Scientist: The starting design is a 90-residue minibinder against UPF0200 protein PH1008 from Pyrococcus horikoshii.

Target: MIILLVGMPGSGKGEVAKAFRRRGIPVISMGDAIREEAEKRGIPKTPEGLKYVSLKVREELGPGAVAILTIPKVRGIIKRKGIVVIEGVRSPAEVQEFRREFKNERVIILAIHSPPKVRFERLRRRGRSDDPKTWNEFLDRDKKELGFGIGEVMSLADYVILNNCTFNEFQRKIEKVVSKILSNWP

Starting design: HLTDEEYKALAKKTASILYKKIDDMEKEVKAKMKSPAYKKDFLDFAKQMRILVKGVEDDEEMSTKDKAHLLSNFLYLLNQVIAREKKLIN

Modelled complex:
């Protein structure tokens, strides 16, 4: 079973990833494949270097490149554990690469939704250097994320969690959905 | 601020707006999209979005408040996808 964990910045998908980890389920990031590829190519893991590697691998392997680079790790985990969560999927092309390569595996898309105003307030309160400080910065970041195709990926969701509630209410929704997904795992 | 009946009405109205926007953009894509690949990509998205919207409408466990908010979030995402599709047509 492969679980693709998808959500806009500030949606709370990190809490969902933690819930899978607490159950001993491996969680891997698509971004790690780019960092590993940069290291293999001797390219510095600066923002500019990672952007260069990201563009270069797409030229070489097509729009699903990051999924293709992630597949060997996914295969190893599936062989050993039978289940994996993948975070950082942002395009339909990446979903198609996983479905094509793992035809005998159930590929589940779990989408975490949160209203834009709620996500903005969470990111503003968090206040990291890369978090938006104004509403316009937030909207510009959202447009960039949607430009990758994350909206289309979220339309493919098999399961949806709305995070517009208290932390405890969100945790209860997470446990319910995670339990339901896992009840279908052979 | 809103009652359960007001949220139910909002959810129904929002779903209706979603279907209308999908239908209108689908007609425009069929008539004007030059790329067969981009055309197929949008038609596949439109099919899946309708299934997702219907799934939310028919959910027996989700509150009417949560349905209204989730459908409003789908509308936000749909508007961004439509804006991109209009650029690809033009």
């Amino acid at each position: 079973m492969i679980i693709l964990l998808v959500g806009m910045p500030g949606s709370g998908k990190g809490e969902v990833a933690k819930a899978f980890r607490r159950r001993g389920i491996p969680v891997i990031s698509m971004g790690d494949a780019i960092r590993e590829e940069a290291e293999k190519r001797g390219i510095p893991k600066t923002p500019e270097g990672l952007k260069y590697v990201s563009l270069k691998v797409r030229e070489e392997l097509g729009p699903g490149a990051v999924a293709i680079l992630t597949i060997p790790k996914v295969r190893g985990i599936i062989k050993r554990k039978g289940i994996v969560v993948i975070e950082g999927v942002r395009s339909p092309a990446e979903v198609q690469e996983f479905r094509r390569e793992f035809k005998n595996e159930r590929v589940i898309i779990l989408a975490i939704h949160s209203p834009p105003k709620v996500r903005f307030e969470r990111l503003r309160r968090r206040g990291r250097s890369d978090d938006p400080k104004t509403w316009n910065e937030f909207l510009d970041r959202d447009k960039k994320e949607l430009g990758f195709g994350i909206g289309e990926v979220m339309s493919l969701a098999d399961y949806v969690i709305l995070n517009n509630c208290t932390f405890n209410e969100f945790q209860r929704k997470i446990e319910k959905v995670v339990s339901k997904i896992l009840s279908n795992w052979p | 601020h809103l009652t359960d009946e007001e949220y139910k009405a909002l959810a129904k109205k929002t779903a209706s707006i979603l279907y209308k926007k999908i239908d209108d953009m689908e007609k425009e894509v069929k008539a004007k999209m030059k790329s067969p690949a981009y055309k197929k990509d949008f038609l596949d998205f439109a099919k899946q979005m309708r299934i997702l919207v219907k799934g939310v409408e028919d959910d027996e466990e989700m509150s009417t408040k949560d349905k209204a908010h989730l459908l409003s979030n789908f509308l936000y995402l749909l508007n961004q996808v439509i804006a991109r599709e209009k650029k690809l047509i033009n």

How does it sit?

Colleague: Its third helix runs along the target from L162 and H113 to L146 and E152, while its second helix rests on the target's E152, S155 and L156. All structures and outcomes here are computed predictions, not measurements.

Scientist: The binder's H69 hydrogen-bonds to target N164, and its R84 forms a salt bridge with target E152. What would you expect H69F/R84M to do to binding?

Colleague: Probably weaken it greatly. No reliable pose emerges. Both replacements lack the polar groups those contacts need, which may be why, but their effects can't be separated.

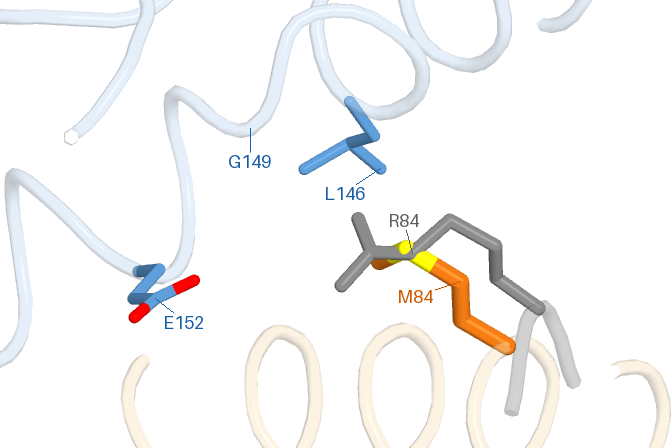
R84M, with the old side chain in gray, the new one in orange, and target L146, G149 and E152 in blue. Here and below, any dashes link polar atoms that lie close in one sampled model; the description keeps to bonds found in a majority of the models.

Scientist: The binder's F42 has no steady contact with the target. Does F42Y push affinity up or down?

Colleague: Down, in the prediction. The tyrosine hydrogen-bonds to target E152, and the binder's M49 and V81 gain packing on target S155 and E152, respectively. Those gains don't explain the decline.

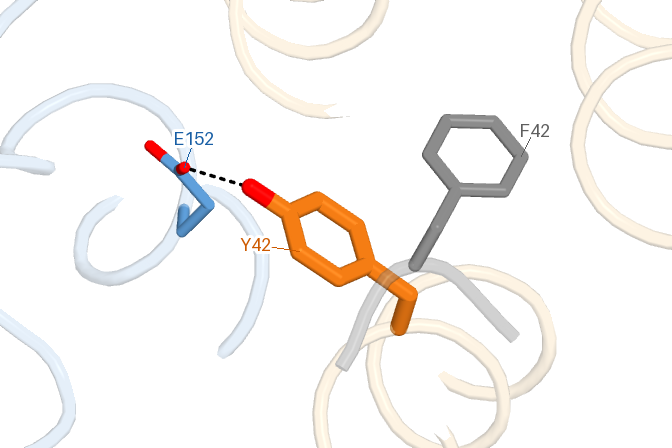
F42Y beside target E152.

Scientist: The binder's N73 hydrogen-bonds to target H113. Does N73K leave the target bound more firmly than the starting design does?

Colleague: No, far less firmly, as modelled, and the binder's placement becomes uncertain. A long, charged lysine probably can't reproduce the short amide's hydrogen bond in that space.

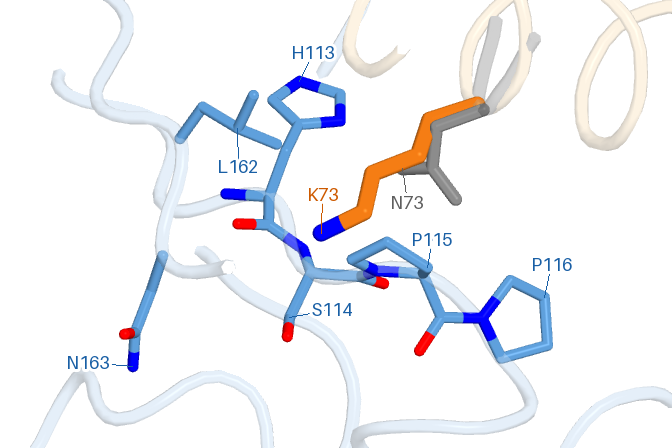
N73K laid onto the earlier design's pose, with target H113, S114, P115, P116, L162 and N163.

Scientist: The binder's L52 rests on target S155, while its D66 touches target L162 and pairs with K173. Verdict on L52G/D66E?

Colleague: Predicted to be highly detrimental, with no trustworthy pose. Glycine removes packing and can loosen a helix, while glutamate carries the charge farther out. Either could be responsible.

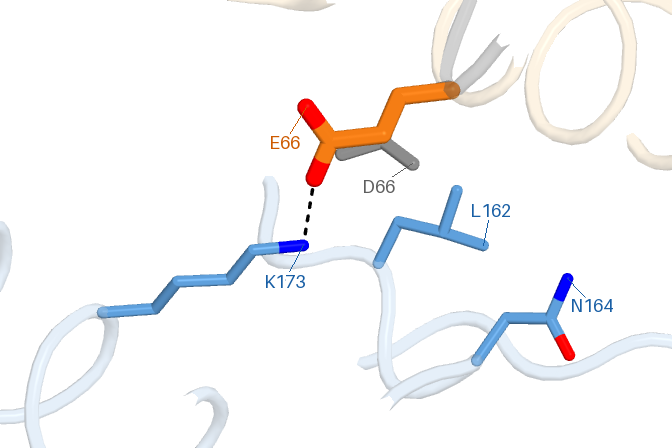
D66E with target L162, N164 and K173.

Scientist: The binder's Q48, in the second helix, lies against target S155 and L156. What consequence does Q48F have for binding?

Colleague: Predicted binding becomes much weaker, and the complex has no dependable arrangement. A rigid aromatic ring may be too bulky here.

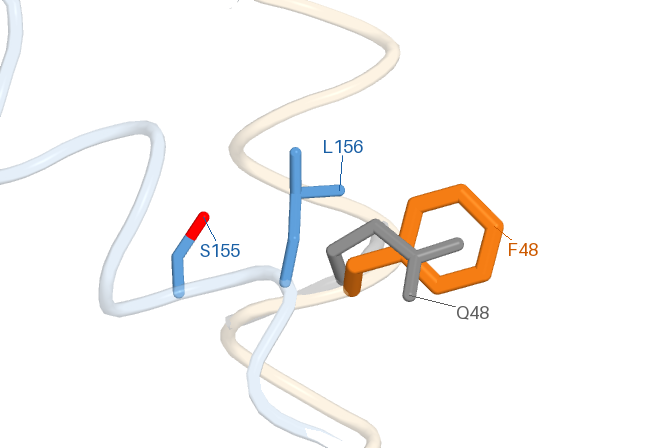
Q48F laid onto the earlier design's pose, with target S155 and L156.

Scientist: One turn away, the binder's F45 contacts target E152 and S155. Suppose someone swapped in F45V. Would that be an upgrade?

Colleague: Yes, a large predicted upgrade. Valine keeps those contacts and adds target L156. The binder's D41 now reaches target P92, its F42 meets target E152, and its Q48 hydrogen-bonds to the backbone of target A157. The smaller side chain probably lets the whole helix settle closer. F45V is carried forward in the best design so far.

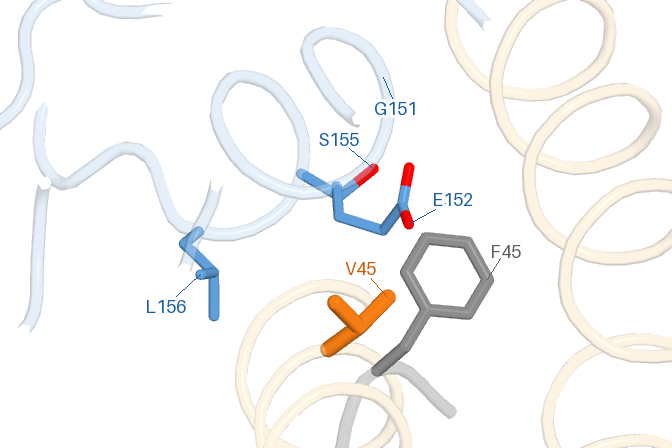
F45V with target G151, E152, S155 and L156.

Scientist: The binder's K40, also in the second helix, only grazes target Q96. What would you expect K40I to do to binding, if anything?

Colleague: Probably weaken it. Isoleucine makes no lasting contact with the target, and with so little there to lose, the contacts offer no clear explanation. K40 stays.

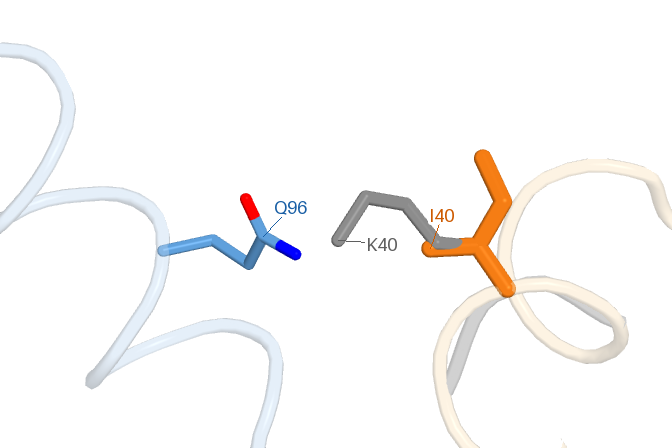
K40I near target Q96.

Scientist: The binder's R84 now hydrogen-bonds to the backbone of target G147, lies against G149 and E152, and keeps its salt bridge to E152. Does R84K move affinity up or down?

Colleague: Sharply down, by the prediction. Lysine retains only the salt bridge, and the binder's F42 loses touch with target E152. Charge alone may be insufficient here without a hydrogen bond to the target's backbone.

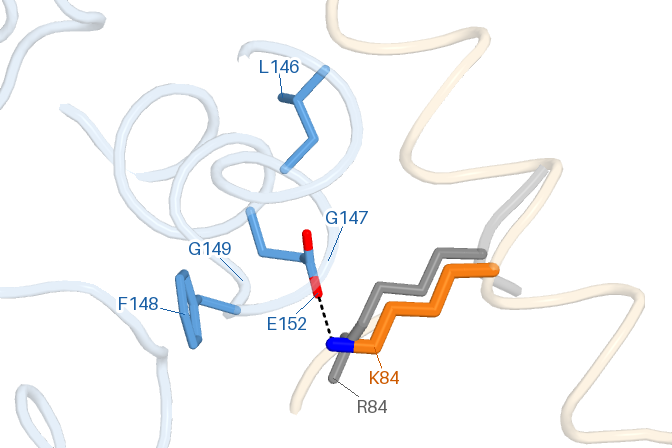
R84K with target L146, G147, F148, G149 and E152.

Scientist: The binder's Q80, in the third helix, leans on target L146. Does Q80Y hold the target more firmly than the best design so far?

Colleague: Yes, more firmly, as computed. Tyrosine lies against both K143 and L146 of the target, though the binder's V45 loses target S155. The ring may cover this partly nonpolar patch better than glutamine does, but that doesn't establish that reaching K143 matters. Q80Y joins F45V.

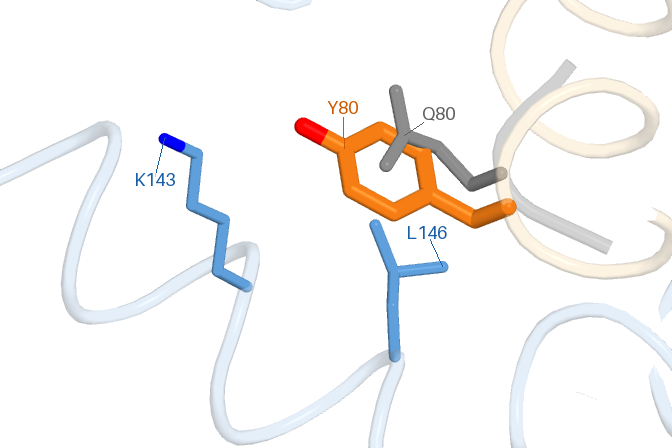
Q80Y with target K143 and L146.

Scientist: The binder's L77, midway along that helix, sits against target M154. What does L77Y do to binding?

Colleague: Modelled binding becomes much weaker. Yet tyrosine touches target M8, H113, L146 and M154, and the binder's L52, N73 and F74 gain contacts too. My inference is that a large ring with a polar hydroxyl crowds a mostly hydrophobic site. Touching more residues needn't mean fitting better.

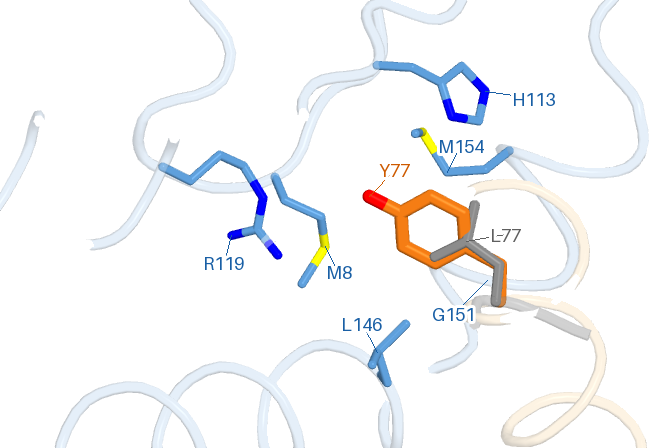
L77Y among target M8, H113, R119, L146, G151 and M154.

Scientist: The binder's Q48 touches target L156 and hydrogen-bonds to the A157 backbone, while its Y80 covers target K143 and L146. Would Q48S/Y80S be an upgrade?

Colleague: No, more of a wash in the prediction. S48 keeps target L156 and hydrogen-bonds to the S155 backbone instead, while S80 keeps only target L146. Both serines may be tolerated, or one may offset the other. Neither is kept.

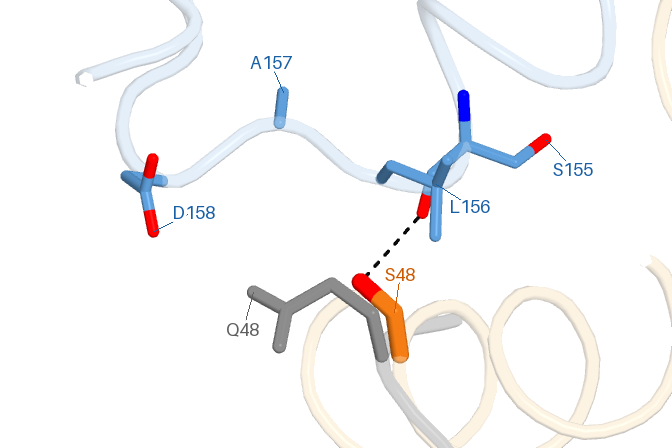
Q48S with target S155, L156, A157 and D158.

Scientist: The binder's K40 brushes target Q96, and its M49 rests on target S155. What would you expect from K40T/M49Y?

Colleague: Probably much weaker binding. T40 has no stable partner, while Y49 keeps target S155 and hydrogen-bonds to the G151 backbone. The binder's Q48 and R84 gain contacts, but its D41, F42 and V45 lose target P92, E152 and L156, respectively. Tyrosine may wedge the second helix away, although K40T could contribute.

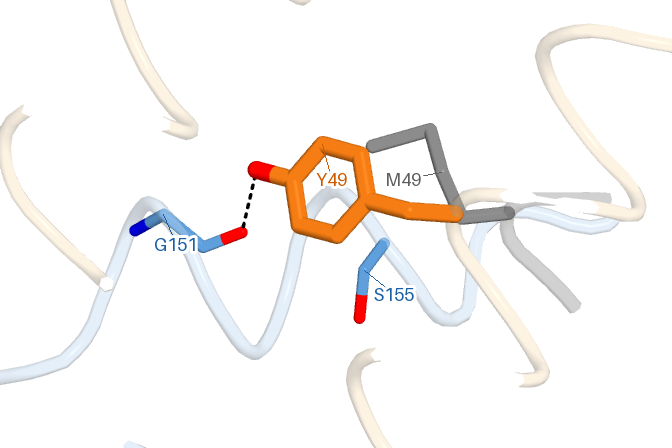
M49Y with target G151 and S155.

Scientist: The binder's D41 touches target P92, and its F42 lies on target E152. Does D41L/F42Y push affinity up or down?

Colleague: Up, as predicted. L41 stays on target P92, and Y42 adds a hydrogen bond to target E152 while keeping the packing. Leucine plausibly suits proline's nonpolar ring better than aspartate does. F42Y alone is unfavorable in the starting design, but its surroundings differ now, so neither edit can take the credit. Both are carried forward with F45V and Q80Y.

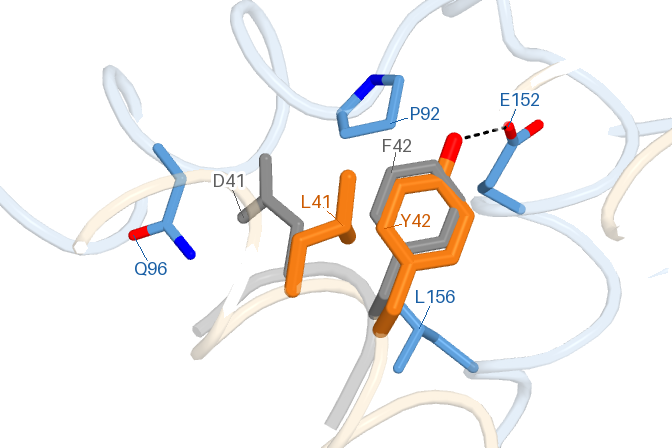
D41L/F42Y with target P92, Q96, E152 and L156.

Scientist: The binder's H69 hydrogen-bonds to target N164, and its R84 engages target G147, G149 and E152. Does H69T/R84K give a firmer hold than the best design so far?

Colleague: No, the predicted hold is about as firm. T69 trades the hydrogen bond for packing against target P115, L162 and N164. K84 keeps both the salt bridge to target E152 and the G147 backbone bond, and the binder's L41 also reaches target E152. That backbone bond may explain why lysine is tolerated this time, or T69 may compensate. The pair isn't adopted.

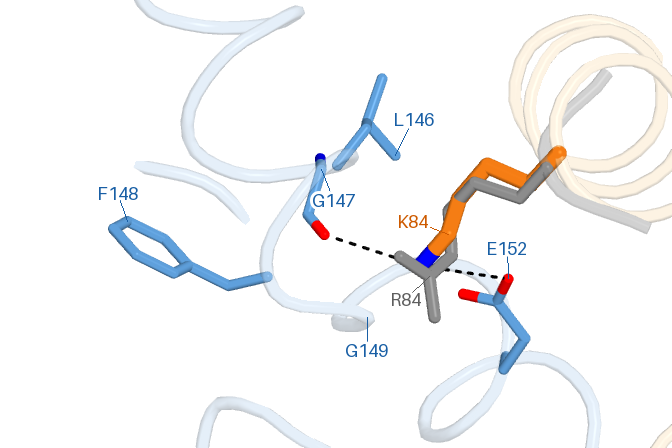
R84K beside target L146, G147, F148, G149 and E152.

Scientist: The binder's D4, in the first helix, has no regular target contact, while its Y80 meets target K143 and L146. Verdict on D4E/Y80H?

Colleague: Neutral, as computed, so neither is kept. E4 remains unengaged, H80 touches only target L146, and the binder's R84 loses target G149. This suggests that the contact with target K143 is dispensable.

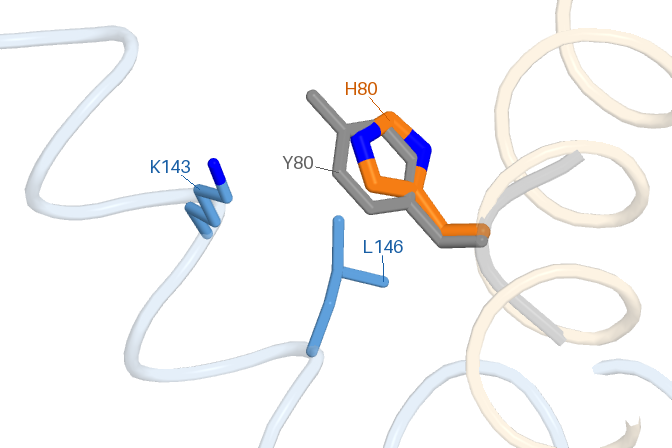
Y80H with target K143 and L146.

Scientist: The binder's Y42 lies against target E152 and hydrogen-bonds to it. What consequence does Y42H have?

Colleague: Essentially none for predicted binding. Histidine only skims target E152, and the binder's R84 loses target G149. However, its L41 gains target E152 and its V45 gains target S155, which may compensate. Y42 stays.

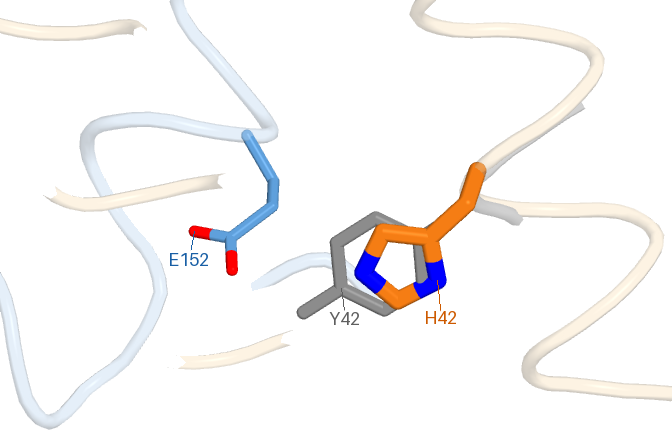
Y42H beside target E152.

Scientist: The binder's L77 now nestles against target M8 and M154. Suppose someone swapped in L77I. An upgrade?

Colleague: No, a predicted wash. Isoleucine keeps target M8 and exchanges M154 for G151, while the binder's L41, V45 and R84 change contacts as they do with Y42H. A hydrophobic side chain of the same size seems to fit, unlike tyrosine. L77 stays.

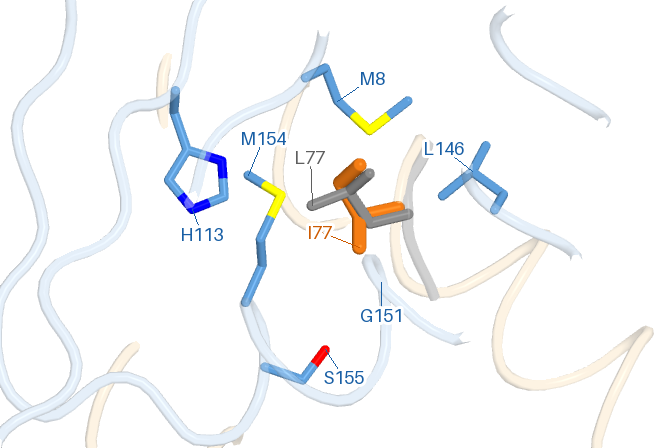
L77I among target M8, H113, L146, G151, M154 and S155.

Scientist: The binder's R84 has its salt bridge to target E152, its backbone bond to G147 and its packing around G149. What would you expect R84N to do to binding?

Colleague: Probably nothing. Asparagine hydrogen-bonds to target E152 and the L146 backbone. A positive charge therefore looks optional, perhaps provided the side chain links that glutamate to the nearby backbone.

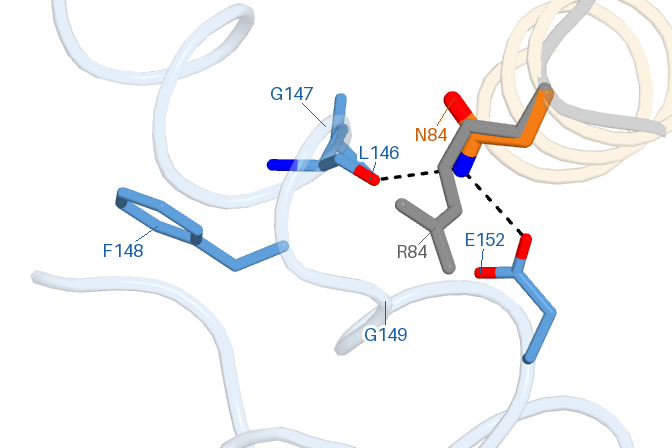
R84N with target L146, G147, F148, G149 and E152.

Scientist: Which design comes out best overall?

Colleague: The one carrying D41L/F42Y/F45V/Q80Y. It is predicted to bind far better than the start, with a confidently modelled interface.

Final design: HLTDEEYKALAKKTASILYKKIDDMEKEVKAKMKSPAYKKLYLDVAKQMRILVKGVEDDEEMSTKDKAHLLSNFLYLLNYVIAREKKLIN

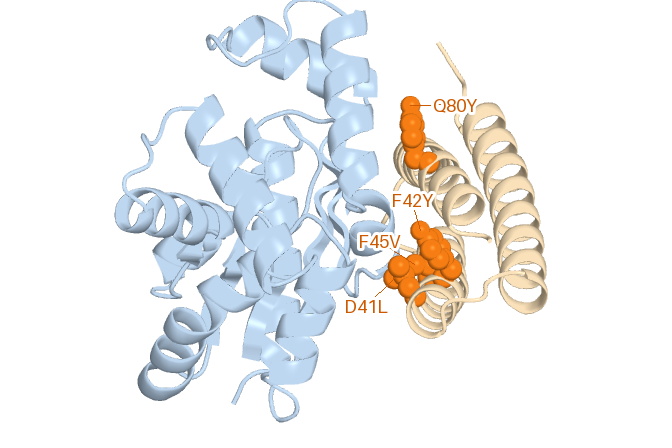
The whole final complex, with the target in pale blue, the binder in pale orange, and side chains that differ from the start as orange spheres.

Scientist: So what does this target want from a binder?

Colleague: The predictions favor a second helix that lies close against target E152, S155 and L156. The clearest gain comes from a small hydrophobic valine at binder position 45. Leucine at 41 and tyrosine at 42 are favored as a pair, facing target P92 and E152, with histidine tolerated at 42.

On the binder's third helix, they favor leucine or isoleucine at 77 near target M8, and tyrosine over glutamine at 80 against target L146, though histidine and serine pass there alongside other edits. Binder position 84 fares best with a polar side chain that reaches both target E152 and the backbone at L146 or G147. The best design also keeps N73 bonded to target H113, Y76 bonded to target D142, L70 and F74 packed around target H113, and the acidic E61 and D66 paired with target K176 and K173. Of those, only N73 is varied alone.

The predictions disfavor phenylalanine at binder positions 45 and 48, tyrosine at 77, lysine at 73 and isoleucine at 40, along with the pairs H69F/R84M, L52G/D66E and K40T/M49Y. Where the helices press closely on the target, they favor a side chain that fits over a bulkier one that touches more.